The binder covered a surface of loops and helices on an archaeal cytidyltransferase-like domain-containing protein, where hydrophobic side chains lay among charged ones. It was a minibinder of 80 residues that faced this target mainly with its β-strands.

Target sequence: MVKVMAQGTFDILHPGHLHYLKKSKELGDELVVVIARDSRVKEKKGPYFDEEERKKMVEALDPVDEAVLGSKGDIYSTVREIDPEIITLGYDQNHDEEKVKKMAKKATDHEVNVERISGLEDYSSSNIRSS

Starting binder sequence: MKTLEKLGYEVLKIIVDGNLGVAVLRSPKGYLFQFIFQQKNGELISVEVASTDKRENKKLIRDINEEVRKEILQLFKELQ

Predicted starting complex, target first:
Amino acid sequence: MVKVMAQGTFDILHPGHLHYLKKSKELGDELVVVIARDSRVKEKKGPYFDEEERKKMVEALDPVDEAVLGSKGDIYSTVREIDPEIITLGYDQNHDEEKVKKMAKKATDHEVNVERISGLEDYSSSNIRSS
Amino acid sequence: MKTLEKLGYEVLKIIVDGNLGVAVLRSPKGYLFQFIFQQKNGELISVEVASTDKRENKKLIRDINEEVRKEILQLFKELQ
Repeated sequence: MVKVMAQGTFDILHPGHLHYLKKSKELGDELVVVIARDSRVKEKKGPYFDEEERKKMVEALDPVDEAVLGSKGDIYSTVREIDPEIITLGYDQNHDEEKVKKMAKKATDHEVNVERISGLEDYSSSNIRSS
Repeated sequence: MKTLEKLGYEVLKIIVDGNLGVAVLRSPKGYLFQFIFQQKNGELISVEVASTDKRENKKLIRDINEEVRKEILQLFKELQ
């Protein structure tokens, strides 16, 4: 049983989110998605959907087996509870893959692969530059 | 989206940016939907639905018929 953990805010969804989740699911047997709590969203206006709404909407997506709210404290607690074999990162997330891998190994007591999912060709950094 | 409104959906928000769009809807029963659509060269190349209830996803997908698809393509022209 290979459990994959994805993570993000997932407020107003777009094809890039769906691509990320579909590719994450393809890496394993079960996909658990961690939804960022409202308190961790740095946008001044806050998210359009609250954390419970975002959790429910993501959990309804076809590739998603379970959606959970992130720990109020830190990601370490969340990774420990989920106990994944793989953690996926989005193409535009500013996370250090090696730091994530070290934290995950400490949290789970086993090796955890960290995979960065490339973005959709039409909807990655090029979309940002073209607008 | 007149056709969806005739079927009882409430359109809460529409965002269109380039070839991407999302509509936030409420069903007559109160379920929230995100309806994600993508066009290329004047044609819809994908349509995805997310809601708080998976059974309602199937209903909305069916309700996104040819008339709704034409209305979606018009949104790209009007909101761009």

All structures, and all gains, losses and ties in binding, were computed rather than measured. Each trial made one mutation in the working design, meaning the best binder up to that point.

After Ile36Gln, the binder showed a predicted loss in affinity relative to the starting design. On the binder's third strand, isoleucine had rested against the target's Leu13, His14 and Pro15. The glutamine variant could not be placed reliably, perhaps because a polar amide suited this largely nonpolar patch poorly.

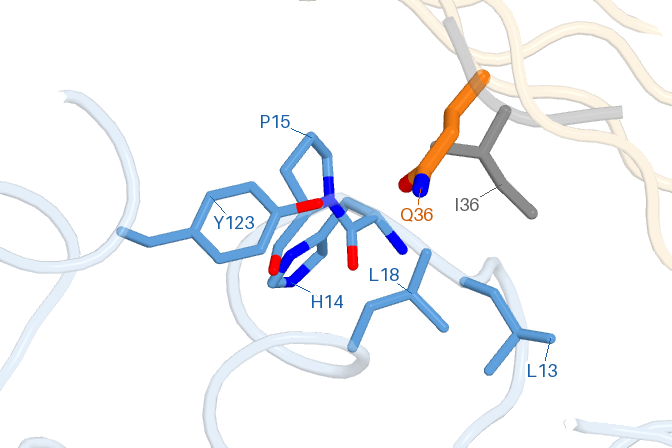
Ile36Gln is shown with the old side chain in gray, the new one in orange, and target Leu13, His14, Pro15, Leu18 and Tyr123 in blue. The close-ups each come from a single predicted structure, whose polar contacts are dashed; the description keeps to bonds found in a majority of the models.

With Ile36Tyr, the modelled complex seemed more loosely bound. No dependable arrangement replaced isoleucine's fit against target Leu13, His14 and Pro15. Tyrosine offered plenty of nonpolar surface, so size and shape probably mattered too, and isoleucine stayed.

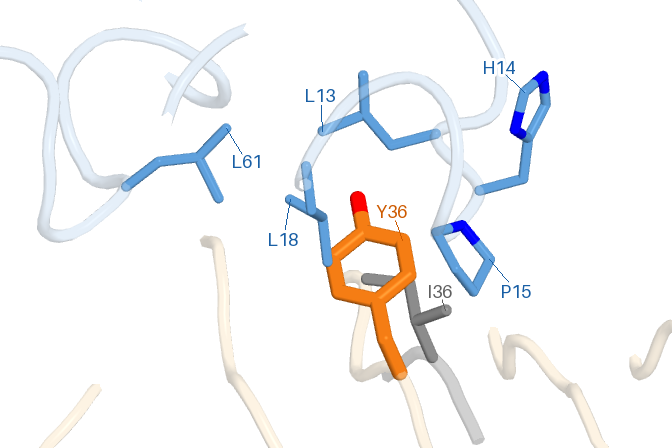
Ile36Tyr is shown with target Leu13, His14, Pro15, Leu18 and Leu61.

When Asn57Gln was introduced, predicted binding improved. Asparagine, on the binder's second helix, had only grazed target Ala60, whereas glutamine, one methylene longer, hydrogen-bonded to its backbone. The binder also shifted, bringing its Leu32 and Thr52 against target Glu53. The extra reach and the new seating may both have helped, and Gln57 entered the working design.

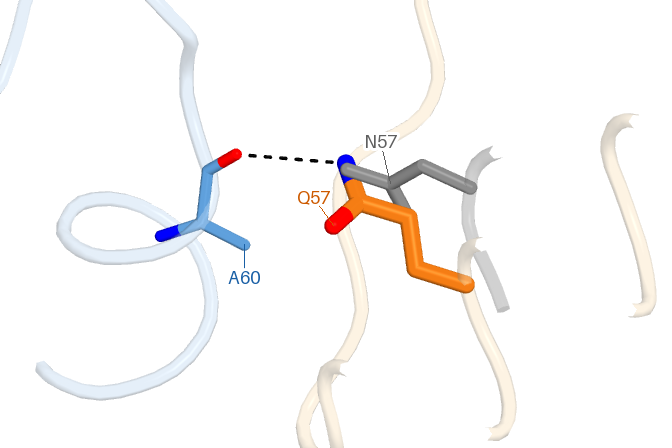
Asn57Gln is shown with target Ala60.

Ser51Phe was computed to be a large step back from the working design. The small serine on the fourth strand had brushed target Lys56, Met57 and Ala60. With phenylalanine the binder had no convincing placement, which suggested too little room for a ring beside that helix.

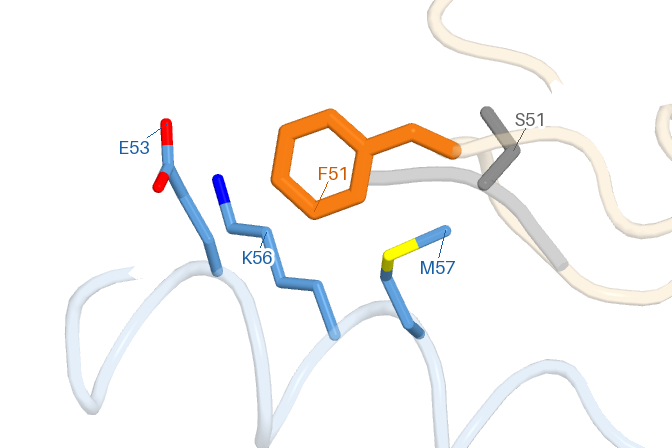
Ser51Phe is shown with target Glu53, Lys56 and Met57.

With Ala50Val, the binder was expected to hold the target far less avidly. Alanine, also on the fourth strand, had nestled against target Met57 and Leu61. Valine kept the nonpolar character but left the binding geometry uncertain, as though two more methyl groups overfilled the space.

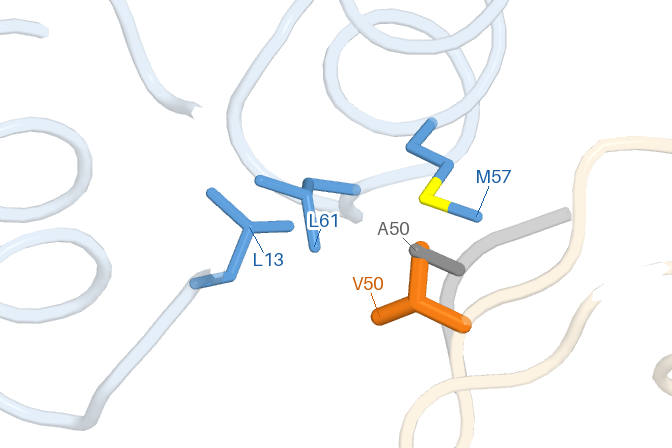
Ala50Val is shown with target Leu13, Met57 and Leu61.

After Asp17Asn, predicted affinity was about level with the working design. Aspartate on the first strand had no lasting contact with the target, and its neutral counterpart only skimmed target Ile128. The charge apparently mattered little, and the mutation was not kept.

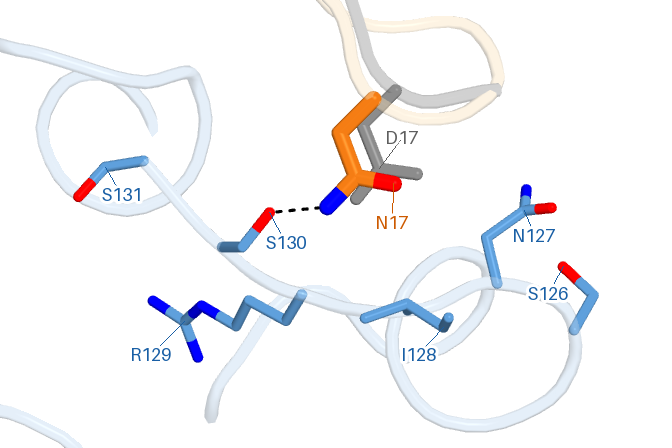
Asp17Asn is shown with target Ser126 through Ser131.

With Ile36Glu, the modelled complex seemed much more loosely bound. In the working design, isoleucine lay against target Leu13, Pro15 and Leu18, while glutamate yielded no trustworthy structure. Taking a carboxylate out of water and burying it among those side chains was probably costly.

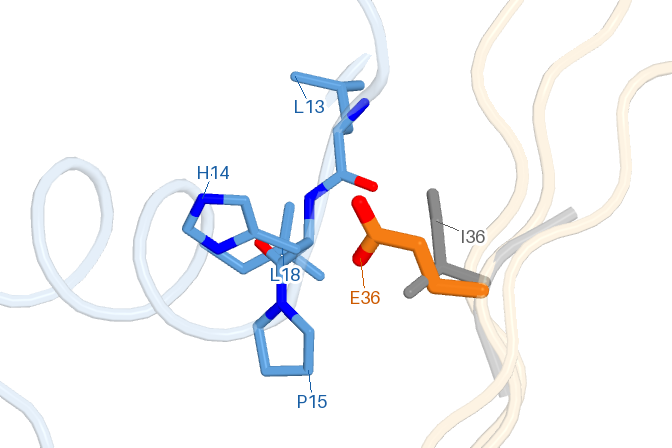
Ile36Glu is overlaid on the earlier design's pose, with target Leu13, His14, Pro15 and Leu18.

When Glu48Arg was introduced, predicted binding weakened. Glutamate on the fourth strand had leaned on target Leu18, but arginine found no steady partner. The binder moved, and its Ile36 lost contact with target Pro15. The longer, oppositely charged side chain may therefore have disturbed its neighbours' fit, and glutamate was retained.

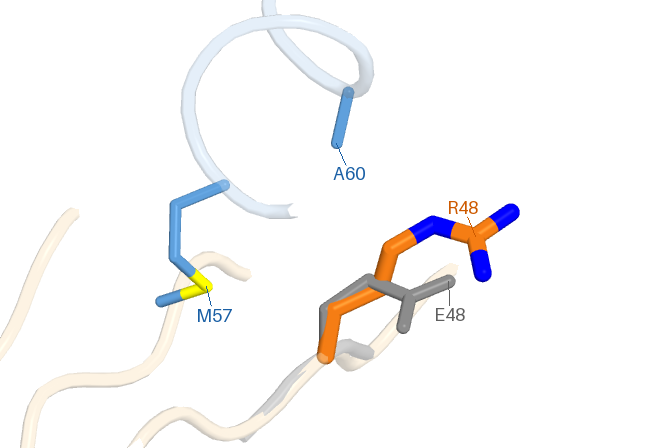
Glu48Arg is shown with the old binder overlaid on the new pose, alongside target Met57 and Ala60.

With Asp17Val, the binder was expected to bind much as before. Valine settled against target Ile128, where aspartate had made no steady contact. As with asparagine, reaching this loop near the target's C-terminus seemed to bring little benefit, so aspartate remained.

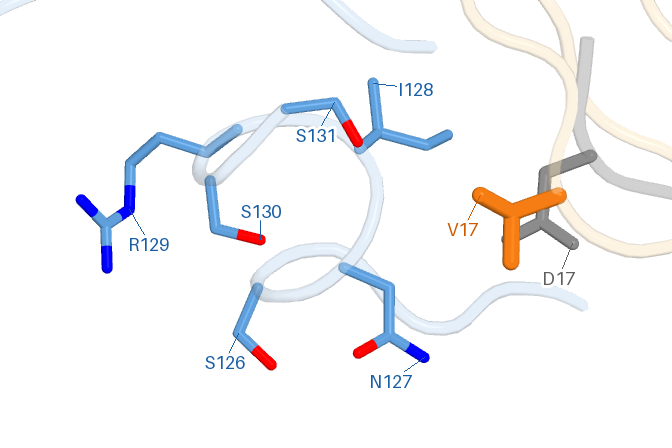
Asp17Val is shown with target Ser126 through Ser131.

After Gln34Ala, the binder lost predicted affinity. Glutamine on the third strand had done two jobs, hydrogen-bonding to the backbone of target Asp11 and Leu13 while fitting against target Ile12, Leu13, Phe49 and Met57. Alanine kept only a light touch on Leu13 and Met57. Because bonds and bulk went together, this trial could not separate their contributions.

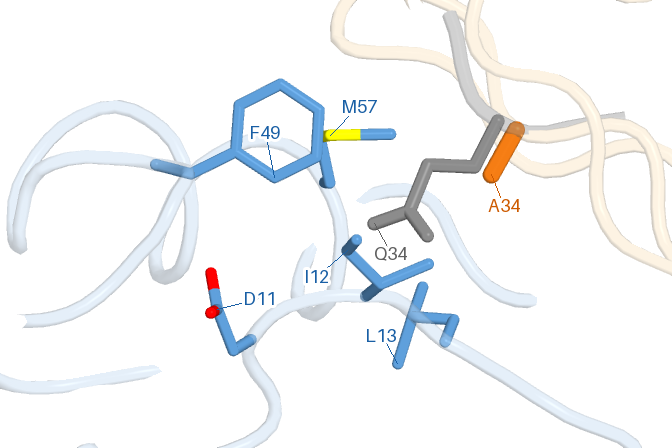
Gln34Ala is shown with target Asp11, Ile12, Leu13, Phe49 and Met57.

With Gln34Met, the modelled complex seemed more loosely bound. Methionine preserved the contacts with target Ile12, Leu13, Phe49 and Met57, but not the backbone hydrogen bonds. The binder also shifted, parting its Leu32 from target Glu53 and its Thr52 from target Lys56. Taken with the alanine result, this suggested that the amide itself mattered, and glutamine stayed.

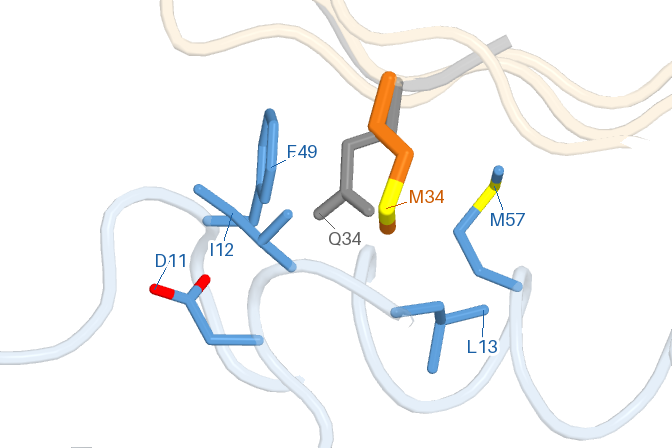
Gln34Met is shown with the old binder overlaid on the new pose, alongside target Asp11, Ile12, Leu13, Phe49 and Met57.

When Ile36Gln was introduced again, now into the design carrying Gln57, predicted binding weakened greatly. Isoleucine's contacts with target Leu13, Pro15 and Leu18 gave way to an unresolved arrangement. Placing a polar group against nonpolar partners remained the likely cause.

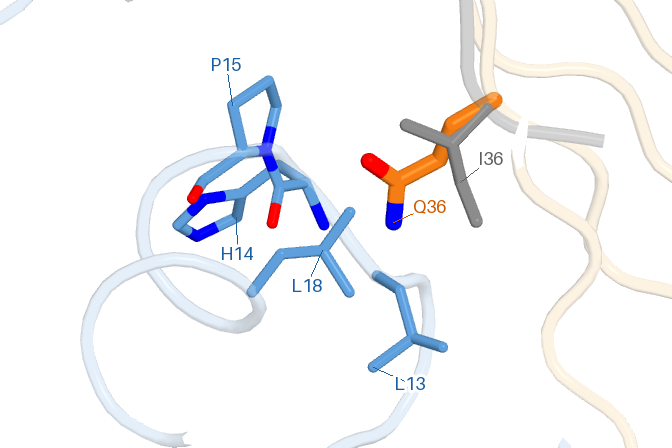
Ile36Gln is overlaid on the earlier design's pose, with target Leu13, His14, Pro15 and Leu18.

Ser51Asn amounted to a large predicted regression. Serine had sat just within reach of target Lys56, Met57 and Ala60, and the asparagine variant could not be positioned with confidence. Since a modest polar side chain fared badly, as the aromatic one had, added size was the simplest shared explanation.

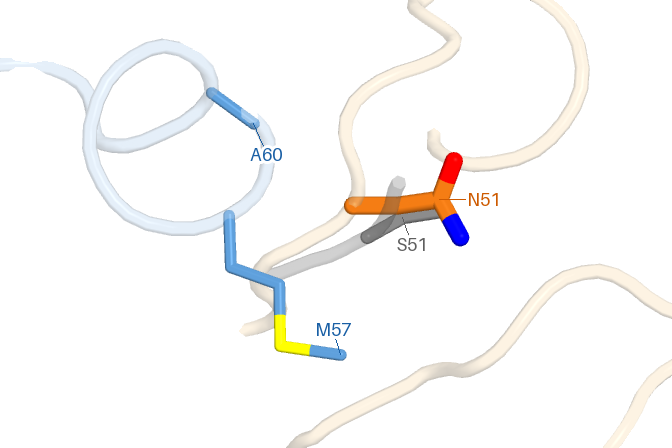
Ser51Asn is overlaid on the earlier design's pose, with target Met57 and Ala60.

With Val22Thr, the binder was expected to hold the target more avidly. Threonine, similar in shape to valine, kept this second-strand position against target Ile12 and added a hydrogen bond to the backbone of target Leu13. Binder Leu20 also gained contact with target Leu120. In exchange, binder Val24 left target Tyr48, and binder Gln34 lost its bond to target Asp11 and its contact with target Ile12. The new hydrogen bond plausibly helped outweigh those losses, and Thr22 was carried forward.

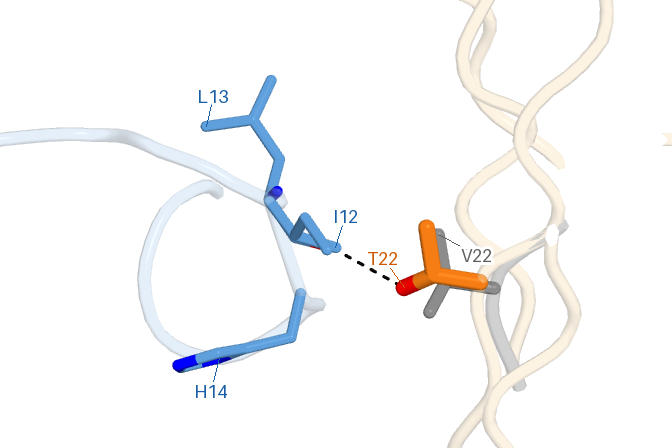
Val22Thr is shown with target Ile12, Leu13 and His14.

After Ala50Ile, predicted affinity fell far below that of the working design. Alanine had sat against target Met57, whereas isoleucine left the binder without a credible fit. As with valine, a branched side chain probably held the strand away from the target's helix.

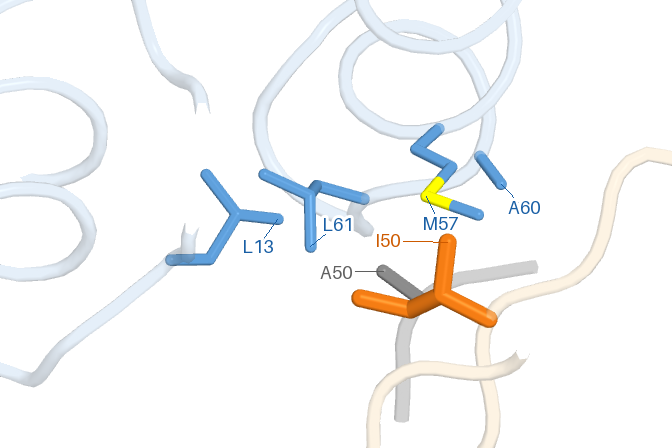
Ala50Ile is shown with target Leu13, Met57, Ala60 and Leu61.

With Phe35Ile, the modelled complex seemed more tightly bound. Neither side chain at this third-strand position made steady contact with the target, but the binder's adjacent Gln34 regained its hydrogen bond to the backbone of target Asp11. Consecutive side chains on a strand point to opposite faces, so the effect may have come indirectly, through packing within the binder. Ile35 joined the working design.

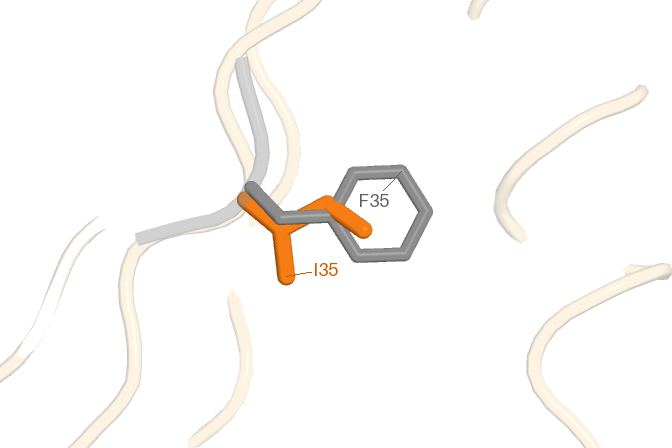
Phe35Ile is shown with no target residue close enough to be drawn.

When Leu79Ala was introduced, predicted binding was essentially unchanged. Neither residue engaged the target from this loop near the binder's end. A salt bridge between binder Glu48 and target Lys22 disappeared at no evident cost, a distant effect that the contacts did not explain. Leucine was kept.

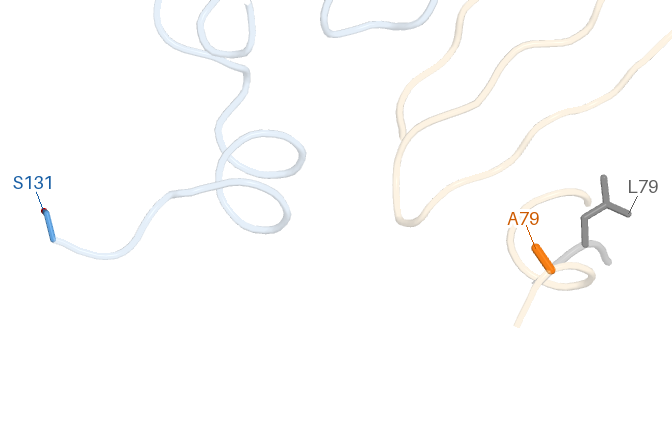
Leu79Ala is shown with target Ser131.

Ala50Phe was computed to be a large regression from the working design. Alanine had fitted against target Met57, but no reliable complex emerged with the aromatic ring. Valine, isoleucine and phenylalanine thus all pointed to a space too tight for added bulk.

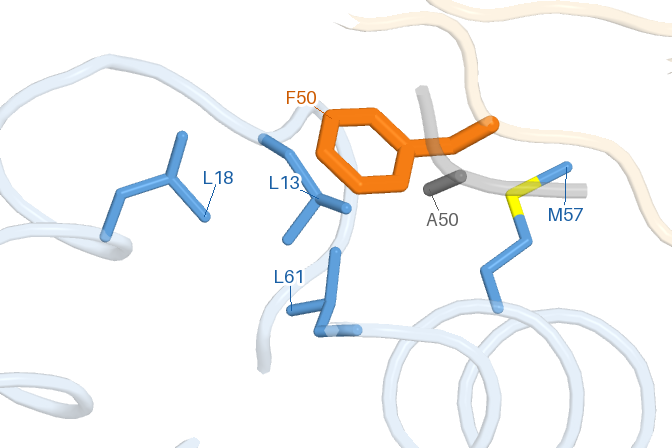
Ala50Phe is shown with target Leu13, Leu18, Met57 and Leu61.

The best design overall was Val22Thr/Phe35Ile/Asn57Gln. It was predicted to bind far better than the starting design, and its interface was modelled with confidence.

Final binder sequence: MKTLEKLGYEVLKIIVDGNLGTAVLRSPKGYLFQIIFQQKNGELISVEVASTDKREQKKLIRDINEEVRKEILQLFKELQ

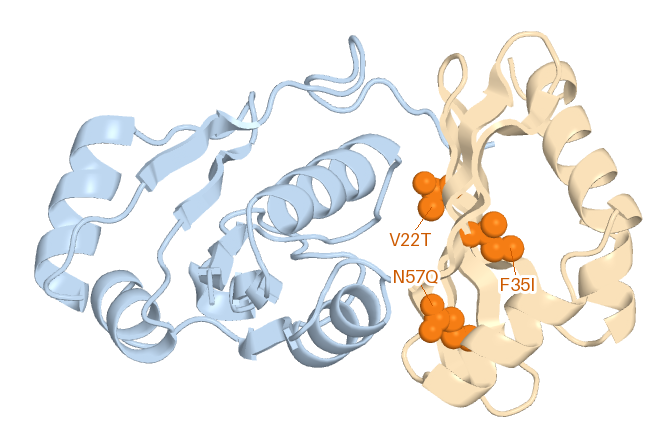
The whole final complex is shown with the target in pale blue, the binder in pale orange, and the side chains of Val22Thr/Phe35Ile/Asn57Gln as orange spheres.

Against this target, the predictions favored a closely fitting nonpolar sheet combined with hydrogen bonds to the target's backbone. Binder Gln34 bonded to target Asp11 and Leu13, binder Thr22 to target Leu13, and binder Gln57 to target Ala60. Binder position 36 did best with isoleucine, covering target Leu13, His14, Pro15 and Leu18, and isoleucine was also preferred at position 35, away from the target. Around these, the binder's Ile15, Leu20, Val24 and Leu32 supplied further nonpolar contacts, although no alternatives were tried there.

The predictions also favored keeping binder Ala50 and Ser51 small beside the helix bearing target Met57, and keeping binder Glu48 next to target Leu18 and Lys22. On the binder, they argued against added bulk at 50 or 51, a polar, charged or large aromatic side chain at 36, arginine at 48, and loss of the amide at 34.